The target is a phosphohistidine phosphatase from the Terrabacteria group: MRTIILLRHGKSSWSDPTLADLDRPLAPRGERASQRIAKYIRQKKIRPALVLCSPSLRTRQTLEAIESSLGKQSVIELEPQLYAASEGELLQRLQALPESVDSVMLIGHNPGLHELARTLASRGDELPQLEEKFPTGALATLVVDSESWAALGPGDAELVDYVVPRQLG

The starting binder is a 64-residue minibinder: SREEMYKVIRRFLEEGKRVAEEEGISKEEAYLIVVKEFEKEDNDRYLMIVNGVFREVILPEEKK

The two are predicted to dock like this:
């Protein structure tokens, strides 16, 4: 069984508009949302074998907020390809995963994350909500039916969990 | 795509000009308002593009 977990970074800060995009940090609201997601990850025991995180400051800060909730077994890598990655680039990265990896979390950006989720997920009770939006701090869990990572394609996944920070207290 | 990028840039520049004229505020202030409106569209790629234009084209050289 293969699992894909998609996490969009928390809300960005515009308190310093002169920053380059790569260096733009989370807003206080985005940090609080990240802490709510961290609690959810801990409570649901979401423990991916591999975490690939975009190198931007806001995605790294989101990772920092959730890292202790992932447990000790997760391998965490900064992945330059995830920065503003297209759906196709994200799909190719997943298709290149070693078969020894049974679960992966991507911490990244829209529209690539949202488009990837919509392309892969063909069923699930929360599919309409996912199809409508994938806001900052959104967390989606997809279970894959394909024979391998290399064979992963459109419609090959079930959306088994979808949560946004607004739903968490 | 390059065409999508140009459309986003044109839209950003046109909106910033409109806001500056309608609100009677500086170009820098107007374009910052427009950047924040792009944030509401939930598209980080568009936001990355307009952030770059804001920094390179709108901001005075001494603030870069």
């Amino acid at each position: 069984m293969r699992t894909i977990i998609l996490l969009r970074h928390g809300k960005s800060s515009w308190s310093d508009p002169t920053l380059a995009d790569l260096d733009r940090p989370l807003a206080p609201r985005g940090e609080r949302a990240s802490q709510r997601i961290a609690k959810y990850i801990r409570q649901k025991k979401i423990r991916p074998a591999l975490v690939l995180c975009s190198p931007s400051l806001r995605t790294r800060q989101t990772l920092e907020a959730i890292e202790s909730s992932l447990g000790k077994q997760s391998v965490i890598e900064l992945e330059p390809q995830l920065y503003a990655a297209s759906e196709g680039e994200l799909l190719q990265r997943l298709q290149a995963l070693p078969e020894s990896v049974d679960s992966v979390m991507l911490i990244g950006h829209n529209p690539g994350l949202h488009e990837l989720a919509r392309t892969l997920a063909s069923r699930g009770d929360e599919l309409p909500q996912l199809e409508e939006k994938f806001p900052t701090g959104a967390l989606a869990t997809l279970v894959v039916d394909s024979e391998s990572w290399a064979a992963l394609g459109p419609g090959d996944a079930e959306l088994v969990d979808y949560v946004v920070p607004r739903q968490l207290g | 795509s390059r065409e999508e990028m140009y459309k986003v840039i044109r839209r950003f520049l046109e909106e910033g000009k409109r806001v500056a004229e309608e609100e009677g505020i500086s170009k820098e202030e107007a374009y910052l308002i427009v950047v924040k409106e792009f944030e509401k569209e939930d598209n980080d790629r568009y936001l990355m593009i307009v952030n770059g234009v804001f920094r390179e084209v709108i901001l005075p050289e001494e603030k870069k």

The site consists mostly of target loops. It has a polar region around R8, H9, K11 and N110, and a stretch from W14 to R24 offering nonpolar surfaces and hydrogen-bond partners. The binder meets it with helix 2, helix 3 and the loop between them. All structures and binding effects described here are computed, not measured.

## Variant 1: D44->Y + R55->P

Binder D44 forms a salt bridge with target R8 and hydrogen bonds with H9 and N110, while binder R55 hydrogen-bonds to the target's T18 backbone. Will the target be bound less tightly after D44->Y + R55->P?

Yes, much less tightly, by prediction. No reliable pose emerges. Tyrosine removes a charge and proline may disrupt helix 3, so either could be responsible.

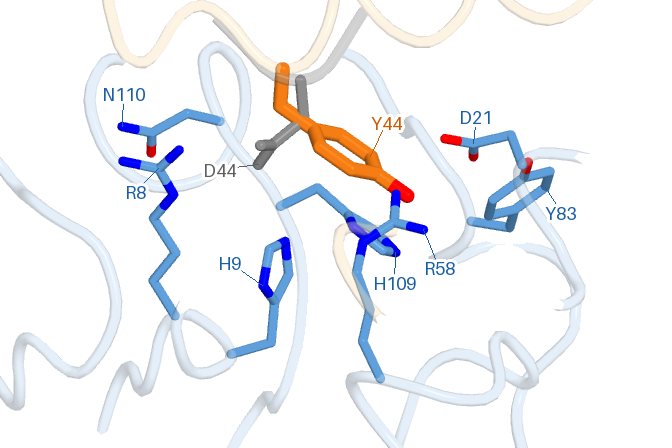
D44->Y overlaid on the earlier pose, with the old side chain gray, the new one orange and target residues, including R8, H9 and N110, blue. Throughout, dashed lines are the polar contacts of just the one model drawn; the text goes by what most predictions agree on, which may be fewer bonds.

## Variant 2: E39->W + N43->I

Binder E39 pairs with target K11, and binder N43 rests against target P111. Does E39->W + N43->I leave binding unchanged?

No, predicted binding drops sharply. The binder's placement becomes uncertain. Losing the salt bridge may contribute, as may the branched isoleucine in the loop.

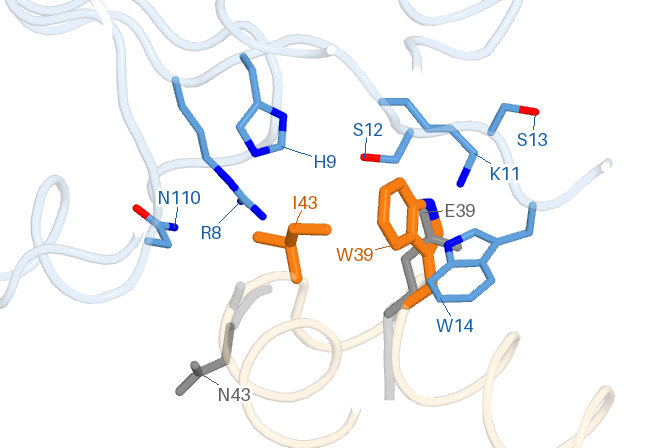
E39->W + N43->I overlaid on the earlier pose, near target K11, W14 and N110.

## Variant 3: V35->Y + N51->L

Binder V35 and N51 both touch target W14, and N51 hydrogen-bonds to target R24 and the L19 backbone. Does V35->Y + N51->L improve recognition of the target?

No, predicted recognition worsens, with no dependable pose. Leucine's side chain cannot make those bonds, and tyrosine may crowd W14.

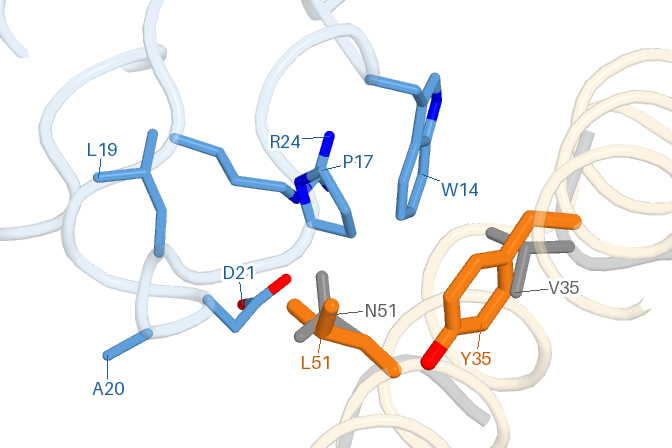
V35->Y + N51->L beside target W14, L19 and R24.

## Variant 4: M48->K + N51->S

Binder M48 lies against target D21, Y83 and A84, one helical turn from the hydrogen-bonding binder N51. What happens to binding in the M48->K + N51->S variant?

It is predicted to go down, and the contacts are unresolved. Lysine's charge may be costly to bury, and serine may fall short of asparagine's partners.

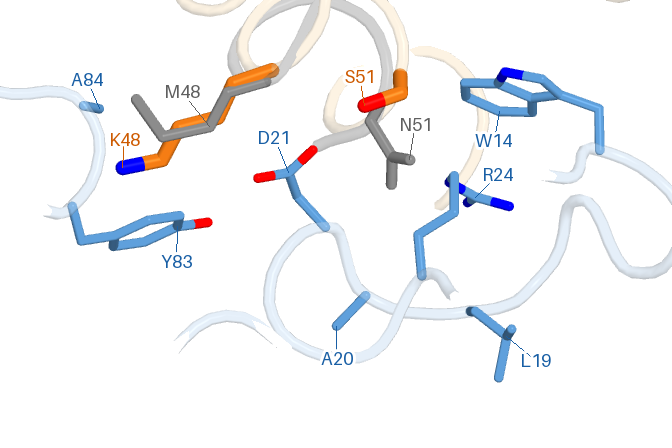
M48->K + N51->S near target D21, R24 and Y83.

## Variant 5: L47->A + K63->A

On binder helix 3, L47 grazes target W14 and K63 grazes target T18. Compared with the current lead, does L47->A + K63->A improve binding?

No, modelled binding declines, without a trustworthy pose. Such faint contacts do not readily explain the loss.

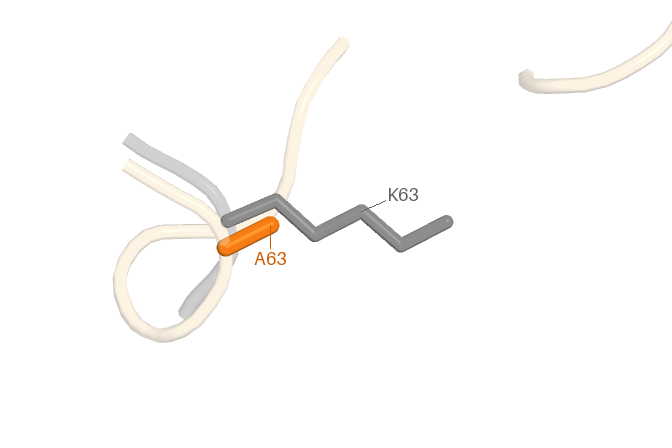
K63->A, with no target residue close enough to draw.

## Variant 6: D42->S

In the binder's loop, D42 forms a salt bridge with target R8, and its backbone hydrogen-bonds to target N110. Would the binder bind better or worse after D42->S?

Far worse, according to the prediction, which finds no convincing pose. Serine could still make the backbone bond, so the missing negative charge is the likely cause.

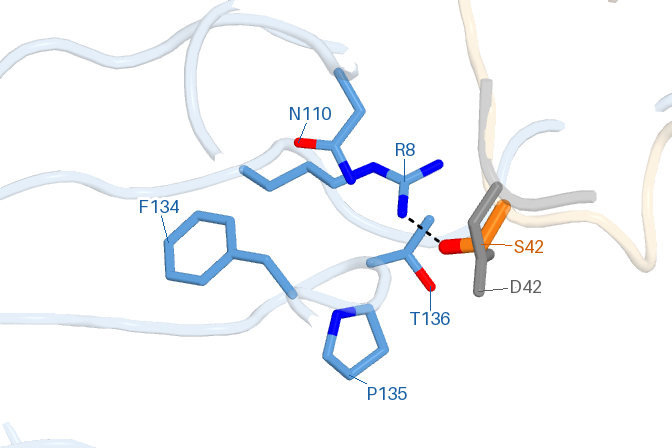
D42->S near target R8, N110 and P135.

## Variant 7: N43->Y + R45->E

Binder N43 and R45 both lean on target P111, and R45 shares a backbone hydrogen bond with target N110. Will the target be bound less tightly after N43->Y + R45->E?

Yes, a far weaker hold is predicted. The arrangement is unclear, but added bulk or reversed charge may disturb the start of helix 3.

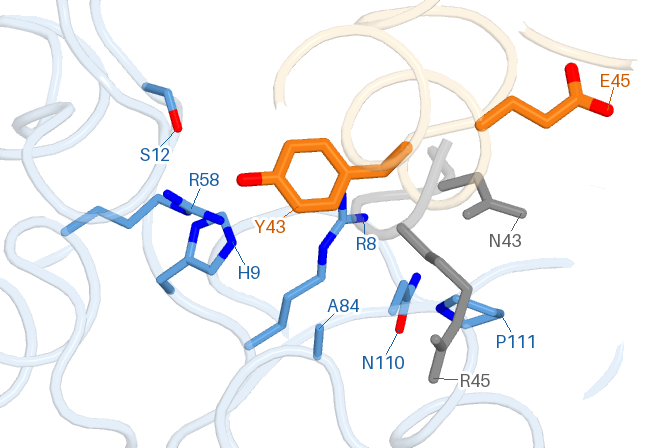
N43->Y + R45->E overlaid on the earlier pose, near target N110 and P111.

## Variant 8: L47->A + V50->A

Binder L47 brushes target W14, while its helix 3 neighbor V50 has no lasting target contact. Does L47->A + V50->A leave binding unchanged?

No, computed binding goes down and the pose is uncertain. Both variants containing L47->A lose ground, suggesting that its bulk matters, though neither isolates it.

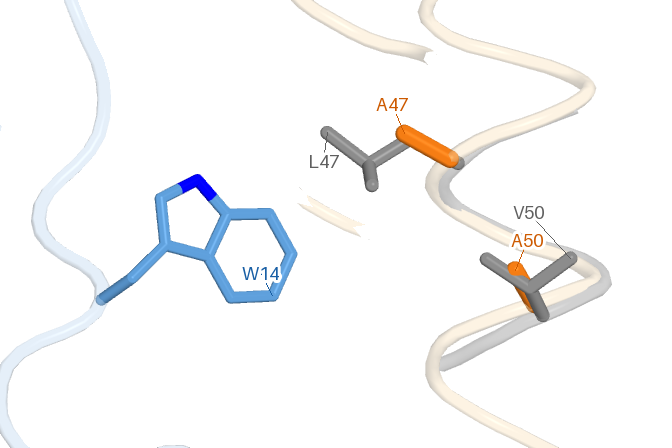
L47->A + V50->A beside target W14.

## Variant 9: D44->W + M48->K

Binder D44 engages target R8, H9, H109 and N110, and binder M48 meets target D21, Y83 and A84. Does D44->W + M48->K confer improved recognition?

No, predicted recognition worsens greatly, with no reliable placement. A large ring replaces a small acid and a charge replaces a nonpolar chain, plausibly spoiling both patches.

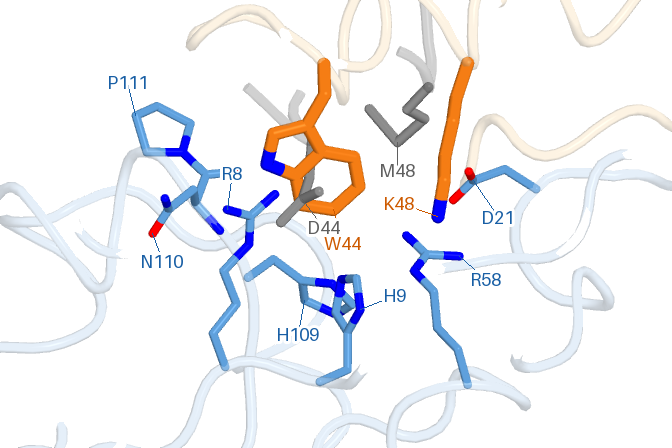
D44->W + M48->K overlaid on the earlier pose, near target R8, D21 and N110.

## Variant 10: E28->V

Binder E28, on helix 2, has no persistent contact with the target. What happens to binding in the E28->V variant?

It is predicted to go up, making this the current lead. Valine has no persistent target contact either, so the contacts leave the gain unexplained.

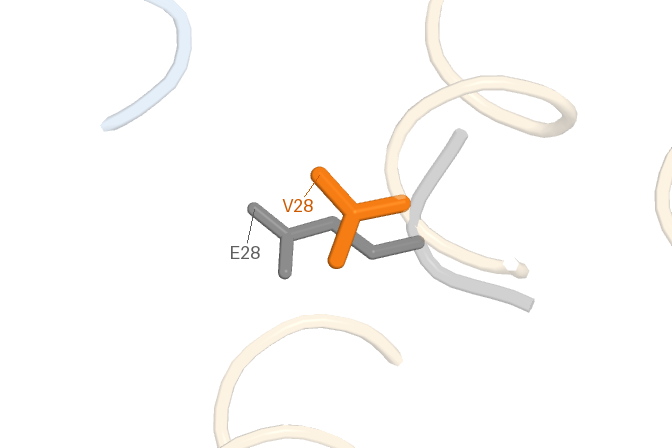
E28->V, with no target residue near enough to show.

## Variant 11: N51->M

Binder N51 fits against target W14 and D21 and hydrogen-bonds to R24 and the L19 backbone. Does the N51->M version bind better than the current lead?

No, predicted binding declines steeply, and no clear pose remains. Like leucine and serine, methionine probably cannot reproduce the hydrogen bonds of asparagine's amide.

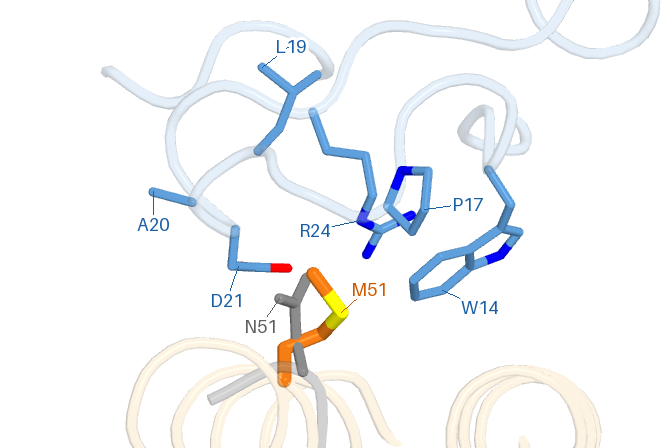
N51->M among target W14, L19, D21 and R24.

## Variant 12: D44->W + F54->I

Binder D44 pairs with target R8, while farther along helix 3, F54 rests on target P17. Would binding be better or worse after D44->W + F54->I?

Much worse, by prediction, and the contacts cannot be assigned. Losing the aspartate could suffice, which obscures any effect of the isoleucine.

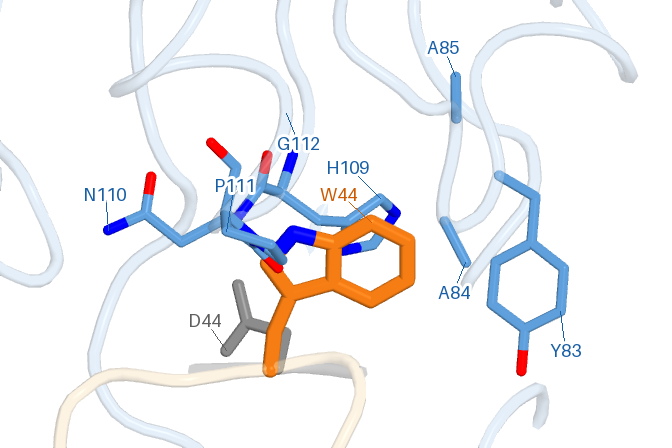
D44->W overlaid on the earlier pose, near target Y83, H109 and N110.

## Variant 13: Y31->F + I58->V

Neither Y31 on binder helix 2 nor I58 on helix 3 consistently touches the target. Will the target be bound less tightly after Y31->F + I58->V?

No, it is predicted to be bound far more tightly, and both substitutions join E28->V in the current lead. Neither new residue makes a steady target contact. Trimming a hydroxyl and a methyl group may improve the binder's own packing, but their contributions cannot be separated.

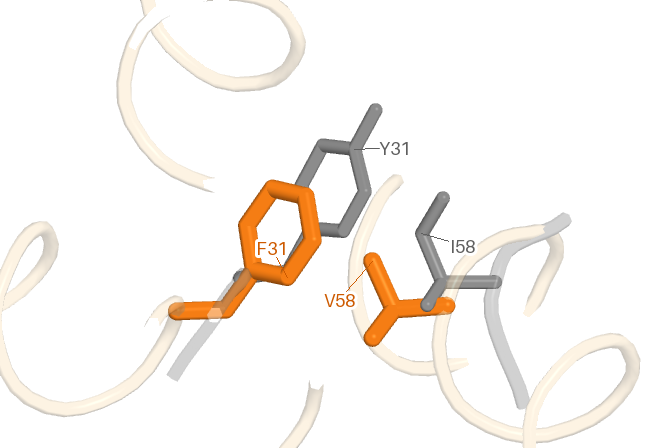
Y31->F + I58->V, with no target residue within drawing range.

## Variant 14: D44->S + N51->M

Binder D44 bonds to target R8, H9 and N110, and binder N51 to target L19 and R24. Does D44->S + N51->M leave binding unchanged?

No, modelled binding falls heavily, leaving no credible pose. N51->M is already damaging alone, and removing the acid probably adds to the harm.

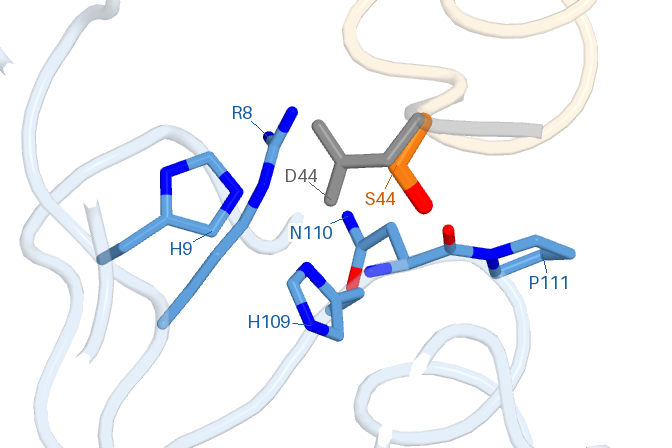
D44->S overlaid on the earlier pose, near target R8, H9 and N110.

## Variant 15: M48->I + N51->H

Binder M48 contacts target D21, Y83 and A84, while binder N51 contacts target W14, L19, D21 and R24. Does M48->I + N51->H improve recognition?

No, computed recognition is far worse. Binder I48 loses target A84. Binder H51 keeps target W14 but trades its other partners for a hydrogen bond to the P17 backbone. Elsewhere, binder K36 and E39 gain contact with target W14, while binder F54 and R55 lose their packing against target P17 and T18, respectively. The altered shapes may shift the binder into a poorer fit.

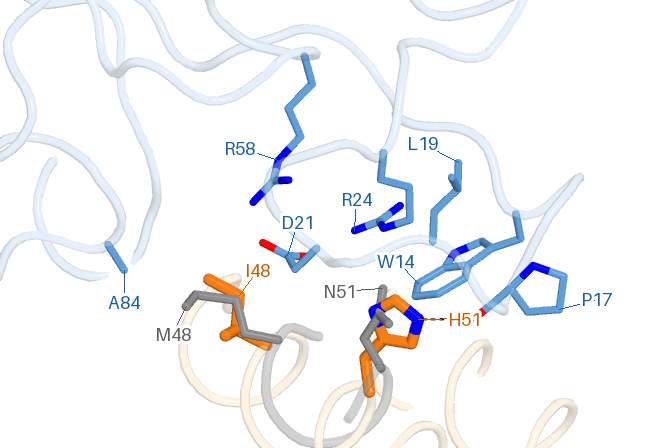
M48->I + N51->H near target W14, P17, D21 and A84.

## Variant 16: D44->Q

Binder D44 holds its salt bridge to target R8 amid hydrogen bonds to H9 and N110. What happens to binding with D44->Q alone?

It is expected to fall sharply, and the pose is unresolved. Glutamine is polar but longer and neutral. Together with the tyrosine, tryptophan and serine variants, this suggests a need for aspartate's charge and short reach.

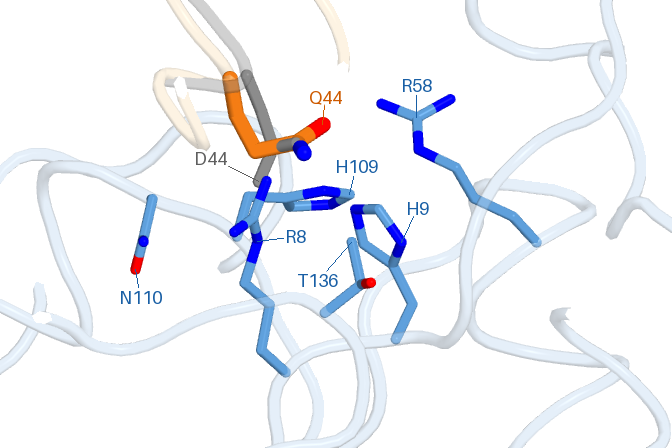
D44->Q overlaid on the earlier pose, near target R8, H9 and N110.

## Variant 17: V50->I + F54->M

Binder V50 lacks a steady target contact, and binder F54 sits against target P17. Compared with the current lead, does V50->I + F54->M improve binding?

Yes, predicted binding improves, and both substitutions are kept. Both new residues lightly touch target W14, and M54 also brushes target P17. Binder L47 now packs against target W14, and binder L59 against target P17. Binder N51 loses its hydrogen bond to target R24 but gains one to the D21 backbone. The pair may seat helix 3 more snugly along this loop.

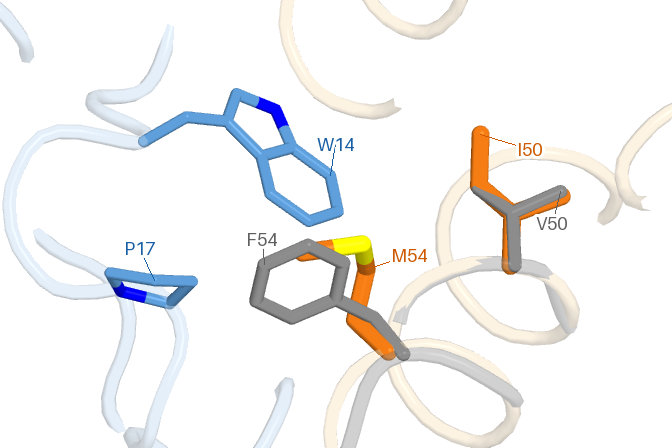
V50->I + F54->M beside target W14 and P17.

## The resulting design

The best design carries E28->V + Y31->F + V50->I + F54->M + I58->V and is predicted to bind far better than the starting binder.

Its sequence is: SREEMYKVIRRFLEEGKRVAEEEGISKVEAFLIVVKEFEKEDNDRYLMIINGVMREVVLPEEKK

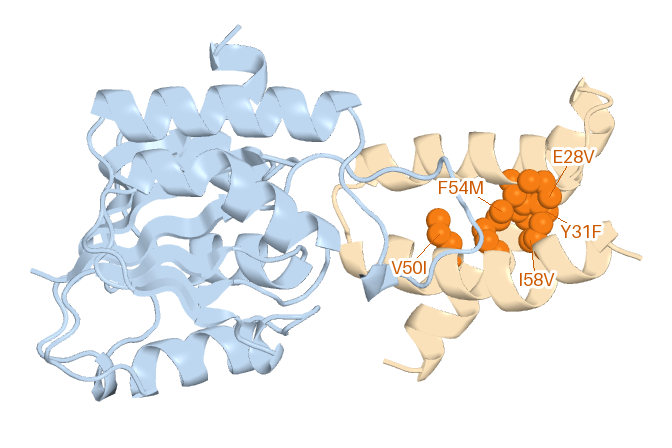
The whole final complex, with the target pale blue, the binder pale orange and side chains that differ from the start as orange spheres.

## What does this target want from a binder?

The predictions favor short acids at binder positions 42 and 44, both paired with target R8, and asparagine at binder position 51, bonded to the target's loop backbone. Single substitutions support each of these. They also favor keeping binder E39 by target K11, binder N43 and R45 by target P111, and binder R55 by target T18, though that evidence comes only from paired substitutions.

Around these polar anchors, the preferred side chains are nonpolar: binder L32, V35 and L47 against target W14, binder M48 against target Y83 and A84, and binder L59 against target P17. The predictions argue against neutralizing the acids, replacing N51 or shrinking helix 3 residues to alanine. They favor modest hydrophobic substitutions at the edge of the interface or away from it, at binder positions 28, 31, 50, 54 and 58.